User: The target is an Ig-like domain-containing protein from Chelicerata.

Target sequence: MNLPCDIQSTIPDDEVYLVLWYKDEIAMPIYSLDARRGKLGQARHASSEELTGRSFFSAKEHPAVLQIDRISLDDEGIYRCRVDFKKARTRHSAILVTVVGK

Starting nanobody, numbered sequentially: QVQLVESGGGSVQAGGSLRLSCAASGSTDDIRVMGWFRQAPGKEREGVAALLKRKGLAYYADSVKGRFTVSLDNAKNTVYLQMNSLKPEDTALYYCAAGAALVLSITKPEGWDYWGQGTQVTVSA

Computed backbone of the complex, before any changes:
């Protein structure tokens, strides 16, 4: 399952600093990509215990995607993507995920 | 086919309240989410609030959180948007929308299957 998040800046020569994923109203990110010390290819990835081993944020697609494998009913909900840039204002988006078959 | 009919728009002074309604009719069994978008002059249509029908889980844009409440009357297939503490910045054409996709952006209009005609909300200072 792929959750899209547009990480392309509207400003020339801009850079992505952070991509943070949240689920529902939980304040702790469920996934983070930290590119502040380098480029996207050298970014640090971290995930919550529930997503470890079955998630990956790929910046190679347009738009970029959070890939989540082995979907269960517990994965259903509202996912928020926060993108912090060097120059542009922080971008926010939200994706609804529903799961068939309960 | 699903039809969405909005009502409840109008003019109000800042600090006031309005309640929008959106009645859904037709083949609604596949609708998973209903929600509200708005479009201010010169701006893109943006998601304001959405409700996942199965769980009753709600989304709110940061700009309206704590002031707006989305709710659903399942018996009538009608979604409501209670708008409190209205600001001039809330002035926009408000659209009801419904979606059946399993993965759906709720901040952007792409991928939503059904739309209402829009109802104007004007908040004067």
């Amino acid at each position: 399952m792929n959750l899209p998040c547009d990480i392309q800046s509207t400003i020339p020569d801009d850079e992505v600093y952070l991509v943070l994923w949240y689920k529902d109203e939980i304040a702790m990110p469920i996934y983070s990509l930290d590119a502040r010390r380098g480029k996207l290819g050298q970014a640090r990835h971290a995930s919550s215990e529930e997503l470890t081993g079955r998630s990956f944020f790929s910046a190679k697609e347009h738009p970029a995607v959070l890939q989540i494998d082995r979907i269960s009913l517990d994965d259903e909900g509202i996912y928020r993507c926060r993108v912090d840039f060097k120059k542009a204002r922080t971008r926010h988006s939200a994706i609804l995920v529903t799961v068939v078959g309960k | 086919q699903v039809q969405l009919v909005e009502s409840g728009g109008g003019s109000v002074q800042a600090g006031g309240s309005l309640r929008l309604s959106c009645a859904a009719s037709g083949s609604t069994d596949d609708i998973r989410v209903m929600g509200w978008f708005r479009q201010a002059p010169g701006k893109e249509r943006e998601g304001v609030a959405a409700l996942l029908k199965r769980k009753g889980l709600a989304y709110y844009a940061d700009s309206v959180k704590g002031r707006f409440t989305v709710s659903l009357d399942n018996a009538k297939n009608t979604v409501y948007l209670q708008m409190n503490s209205l600001k001039p910045e809330d002035t926009a054409l408000y659209y009801c929308a419904a979606g059946a996709a399993l993965v759906l952006s709720i901040t952007k209009p792409e991928g939503w299957d059904y739309w209402g005609q829009g109802t104007q909300v004007t908040v004067s200072a």

Reply: All structures and outcomes here are computed predictions, with no binding measurements behind them.

User: Is the S105T variant, in the binder's CDR3, predicted to bind worse than the parent sequence?

Reply: No, they're comparable. Serine only grazes target A94 and I95, and threonine does the same while also brushing P4. There seems to be room for the extra methyl but little benefit, so the parent sequence stays.

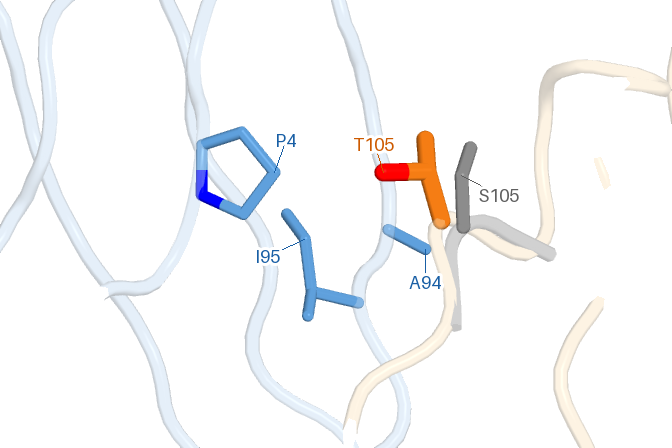
S105T is shown with the old side chain in gray, the new one in orange, and target P4, A94 and I95 in blue. Here and below, any dashes link polar atoms that lie close in one sampled model; the discussion ignores those that don't recur across predictions.

User: What would you expect from V103W, also in CDR3?

Reply: Weaker binding, likely. Valine rests against target M1, whereas tryptophan reaches L3, P4, I95 and V97. However, binder L102 leaves target V100, and binder T107 loses its hydrogen bond to the target's A94 backbone. The large ring may unsettle the loop.

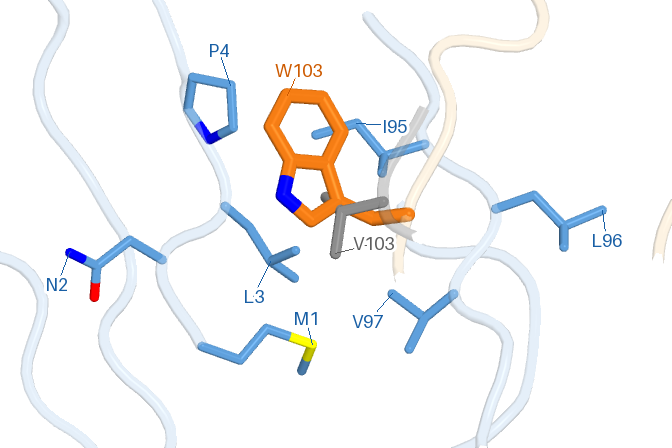
V103W is shown with target M1, L3, P4, I95 and V97.

User: Can the L104K variant out-bind the parent sequence in the predictions?

Reply: No, it falls far short. This CDR3 leucine pairs backbone to backbone with target L96, and with lysine the complex cannot be modelled reliably. A charge probably suits this spot poorly.

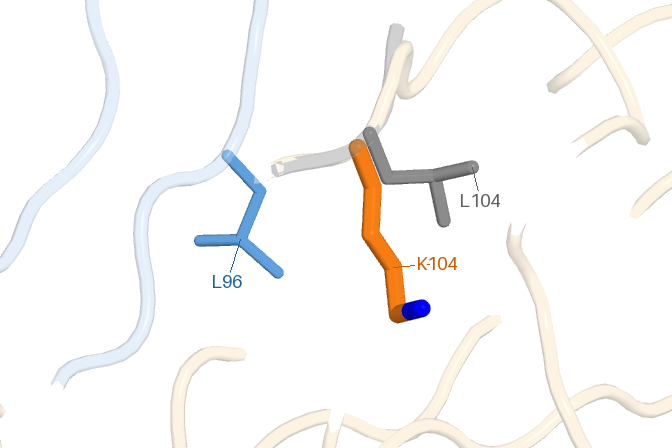
L104K is shown with target L96.

User: Would you expect S105F to loosen the binder's hold?

Reply: Yes, the predicted hold loosens. Serine's light contact with target A94 and I95 gives way to an uncertain binding arrangement. Since threonine is tolerated, the ring may simply be too big.

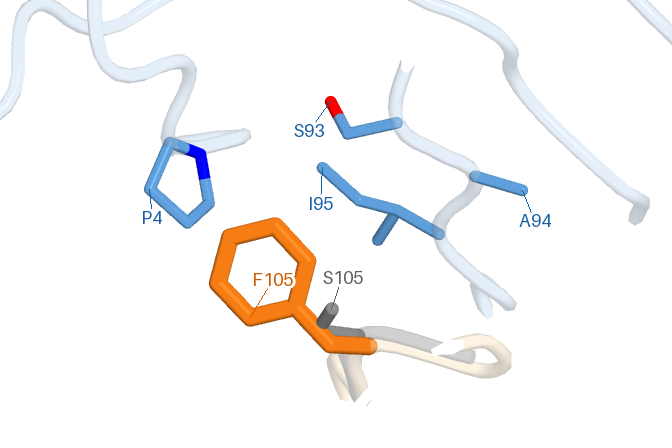
S105F is shown with target P4, S93, A94 and I95.

User: Is the A101P variant, in CDR3, modelled as a worse binder?

Reply: Yes, worse. Alanine only skims target T98, while proline's backbone hydrogen-bonds to it. That gain doesn't explain the decline, though proline may constrain the loop awkwardly.

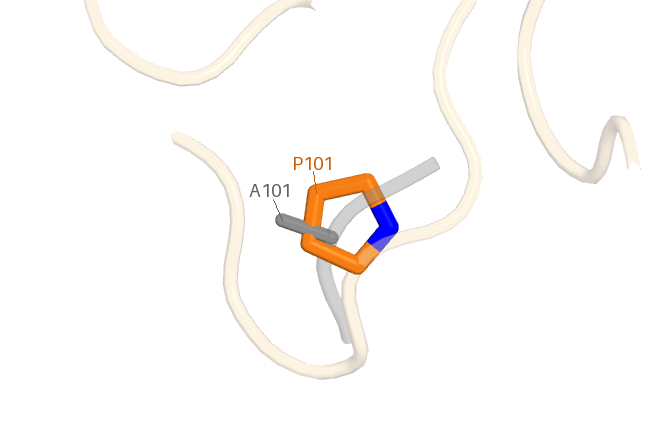
A101P is shown with no target residue close enough to draw.

User: What would you expect from T107N, further along CDR3?

Reply: Roughly unchanged binding, probably. Threonine lies against target S93 and A94 and hydrogen-bonds to the A94 backbone. Asparagine merely brushes H92, S93 and A94, while binder I106 picks up target L96. The lost bond appears dispensable, and the parent sequence stays.

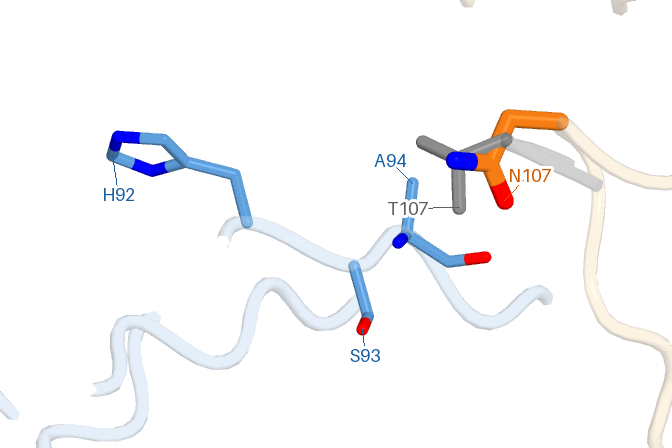
T107N is shown with target H92, S93 and A94.

User: Can T107L beat the parent sequence's predicted binding?

Reply: No, it falls well behind. Threonine's contacts with target S93 and A94 are replaced by no trustworthy arrangement. Asparagine is similar in size to leucine and is tolerated, which suggests a need for polarity here.

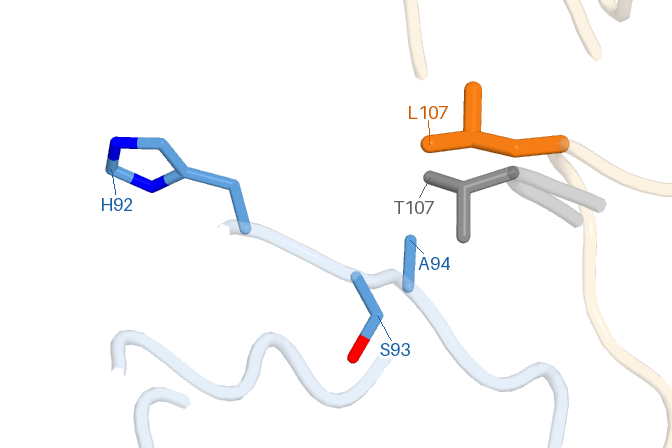
T107L is shown with target H92, S93 and A94.

User: Would you expect L52I, in CDR2, to loosen the hold?

Reply: No, the predicted hold tightens greatly. Leucine touches target E76 and L96, while isoleucine touches E76, G77 and T98. Binder I106 trades target I78 for L96, binder W112 also reaches L96, and binder S105 hydrogen-bonds to the target's A94 backbone. Branching nearer the backbone seems to seat both loops better. This variant becomes the parent sequence.

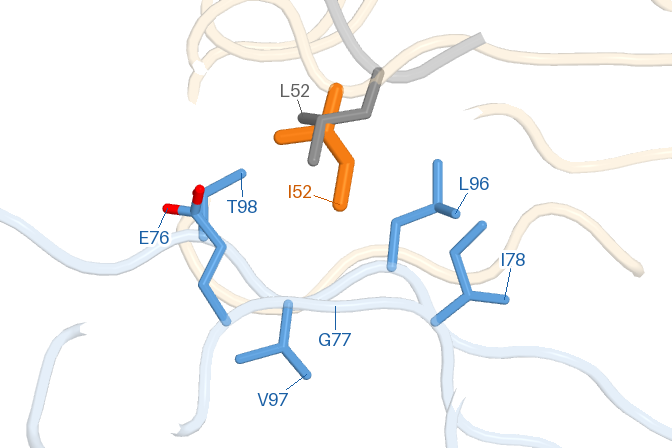
L52I is shown with target E76, G77, I78, L96 and T98.

User: Is K55Q, also in CDR2, predicted to bind worse than this parent sequence?

Reply: Yes, much worse. Lysine lies against target E76, and glutamine hydrogen-bonds to it instead. Binder I52 slips from target T98 to L96, and binder S105 loses its bond to target A94. Positive charge beside the acidic E76 may matter more than a neutral hydrogen bond.

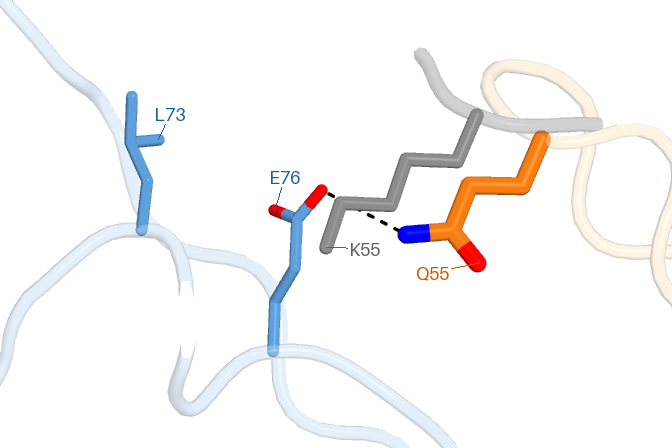
K55Q is shown with target L73 and E76.

User: What would you expect from L104I in CDR3?

Reply: Much weaker binding, likely. Isoleucine keeps the backbone pairing with target L96 and adds packing against it. Yet binder I52 loses target G77 and T98, and binder S105 loses its bond to target A94. With lysine also disfavored, this position appears to need leucine's shape as well as its nonpolar character.

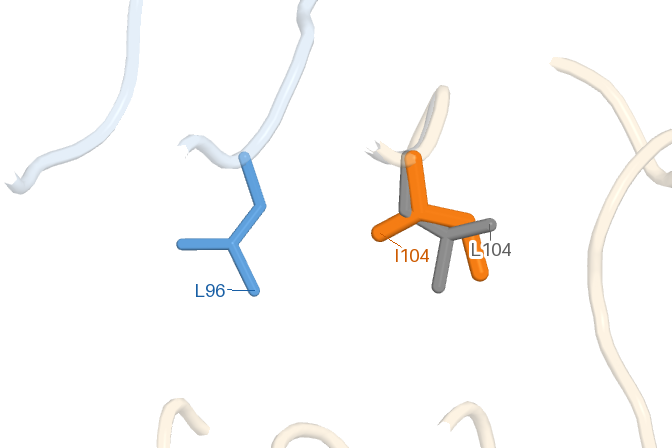
L104I is shown with target L96.

User: Can the K55H variant out-bind the parent sequence in the models?

Reply: No, it trails by a wide margin. Like glutamine, histidine swaps lysine's packing against target E76 for a hydrogen bond, and binder I52 and S105 suffer the same losses. Histidine is mostly uncharged at neutral pH, so this again suggests a preference for a long, positive side chain.

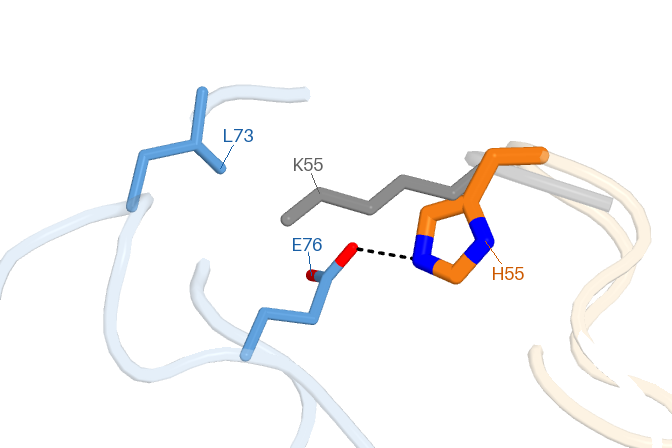
K55H is shown with target L73 and E76.

User: Would you expect R54T, next door in CDR2, to loosen the hold?

Reply: Yes, the predicted hold loosens sharply. Arginine forms a salt bridge with target E76, which the short, neutral threonine hardly reaches. Binder I52 and S105 also lose target T98 and A94, respectively, so the bridge probably anchors the wider interface.

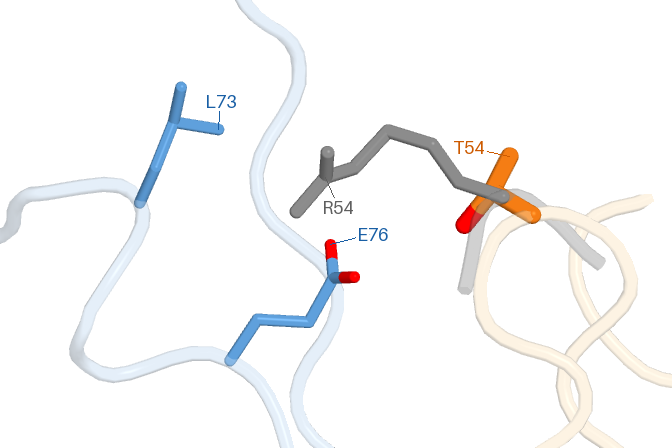
R54T is shown with target L73 and E76.

User: Is L102D, in CDR3, computed to bind worse than the parent sequence?

Reply: No, it's better. Both residues pair through their backbone with target T98, but binder R32 and the backbone of binder A101 now hydrogen-bond to T98 too. A smaller, polar side chain may let these neighbors settle closer. The parent sequence now carries L52I and L102D.

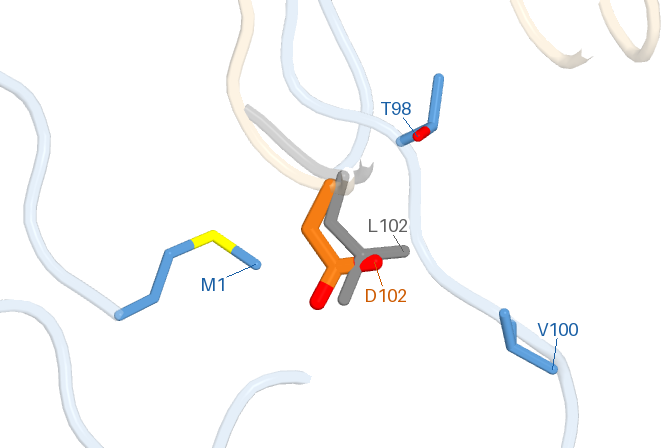
L102D is shown with target M1, T98 and V100.

User: What would you expect from I106P in the same loop?

Reply: Stronger binding, probably. Isoleucine contacts target A94 and L96 and makes a backbone hydrogen bond with A94. Proline gives up that bond but nestles against A94, I95 and L96. Its ring may hold the loop in a fitting shape, outweighing lost contacts such as binder Y59 with target R80. This edit joins the parent sequence.

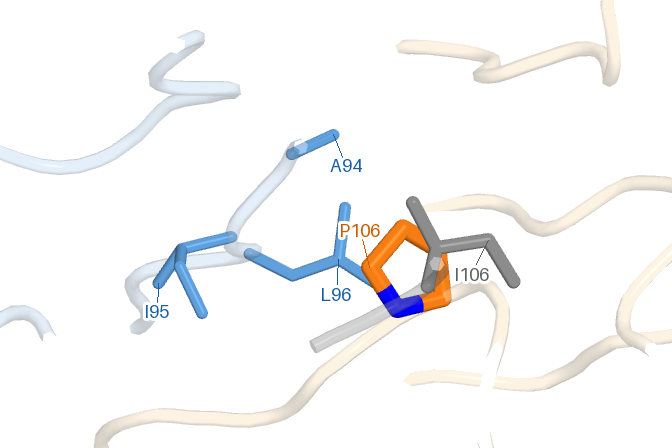
I106P is shown with target A94, I95 and L96.

User: Can D102S improve on that predicted binding?

Reply: No, it ties. Serine keeps the backbone pairing with target T98 but drops aspartate's contact with target M1. Binder R32 loses its hydrogen bond to T98 and gains contact with target V100. Small size or polarity, more than negative charge, seems to count here. D102 stays.

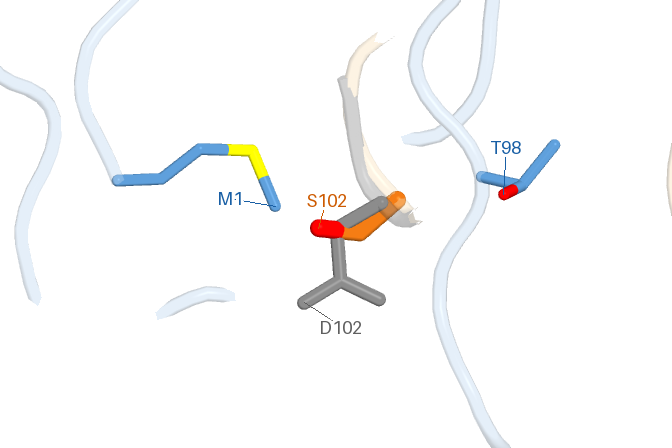
D102S is shown with target M1 and T98.

User: Would you expect R32I, in CDR1, to loosen the hold?

Reply: Yes, the predicted hold weakens. Arginine touches and hydrogen-bonds to target T98, while isoleucine makes only nonpolar contact with T98 and V100. Binder R54 gains contacts, but binder V33 loses target L96 and binder I52 loses target E76. Arginine's reach and polarity may help align these loops.

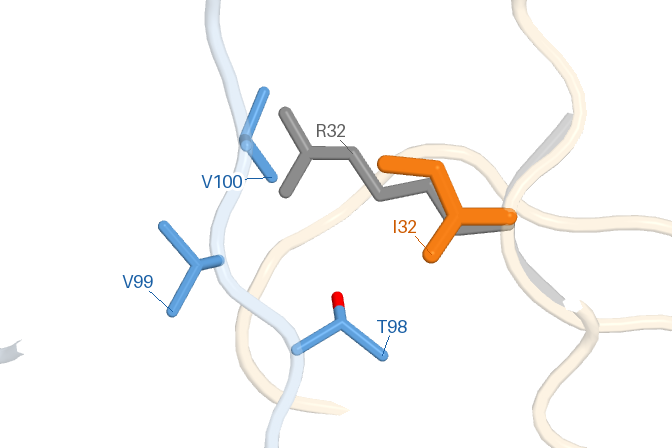
R32I is shown with target T98, V99 and V100.

User: Which design comes out best overall?

Reply: The one with L52I, L102D and I106P, which has a confidently modelled interface and is predicted to bind far better than the start.

Its sequence: QVQLVESGGGSVQAGGSLRLSCAASGSTDDIRVMGWFRQAPGKEREGVAALIKRKGLAYYADSVKGRFTVSLDNAKNTVYLQMNSLKPEDTALYYCAAGAADVLSPTKPEGWDYWGQGTQVTVSA

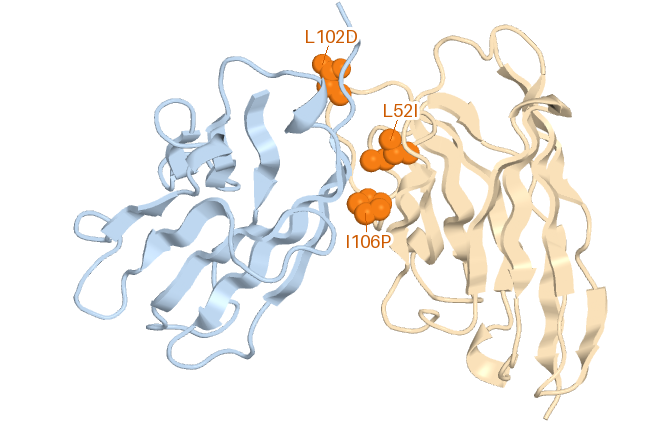
The final complex is shown with the target in pale blue, the binder in pale orange, and the changed side chains as orange spheres.

User: What does this target want from a binder?

Reply: The predictions favor a CDR3 running along target A94 to T98, with binder positions 102 and 104 pairing backbone to backbone. On the binder, they prefer a small polar residue at 102, valine over tryptophan at 103, leucine at 104, serine or threonine at 105, proline at 106 and a polar residue at 107. Binder V33 and W112 also rest against target L96.

In CDR2, they favor I52 against target E76, G77 and T98, with positively charged R54 and K55 beside the acidic E76. In CDR1, they prefer R32 reaching target T98.

They disfavor neutral replacements at binder positions 54 and 55, aromatic bulk at 103 or 105, proline at 101, leucine at 107, isoleucine at 32, and either lysine or isoleucine at 104. Extra contact at an edited residue does not ensure better predicted binding, especially when contacts elsewhere are lost.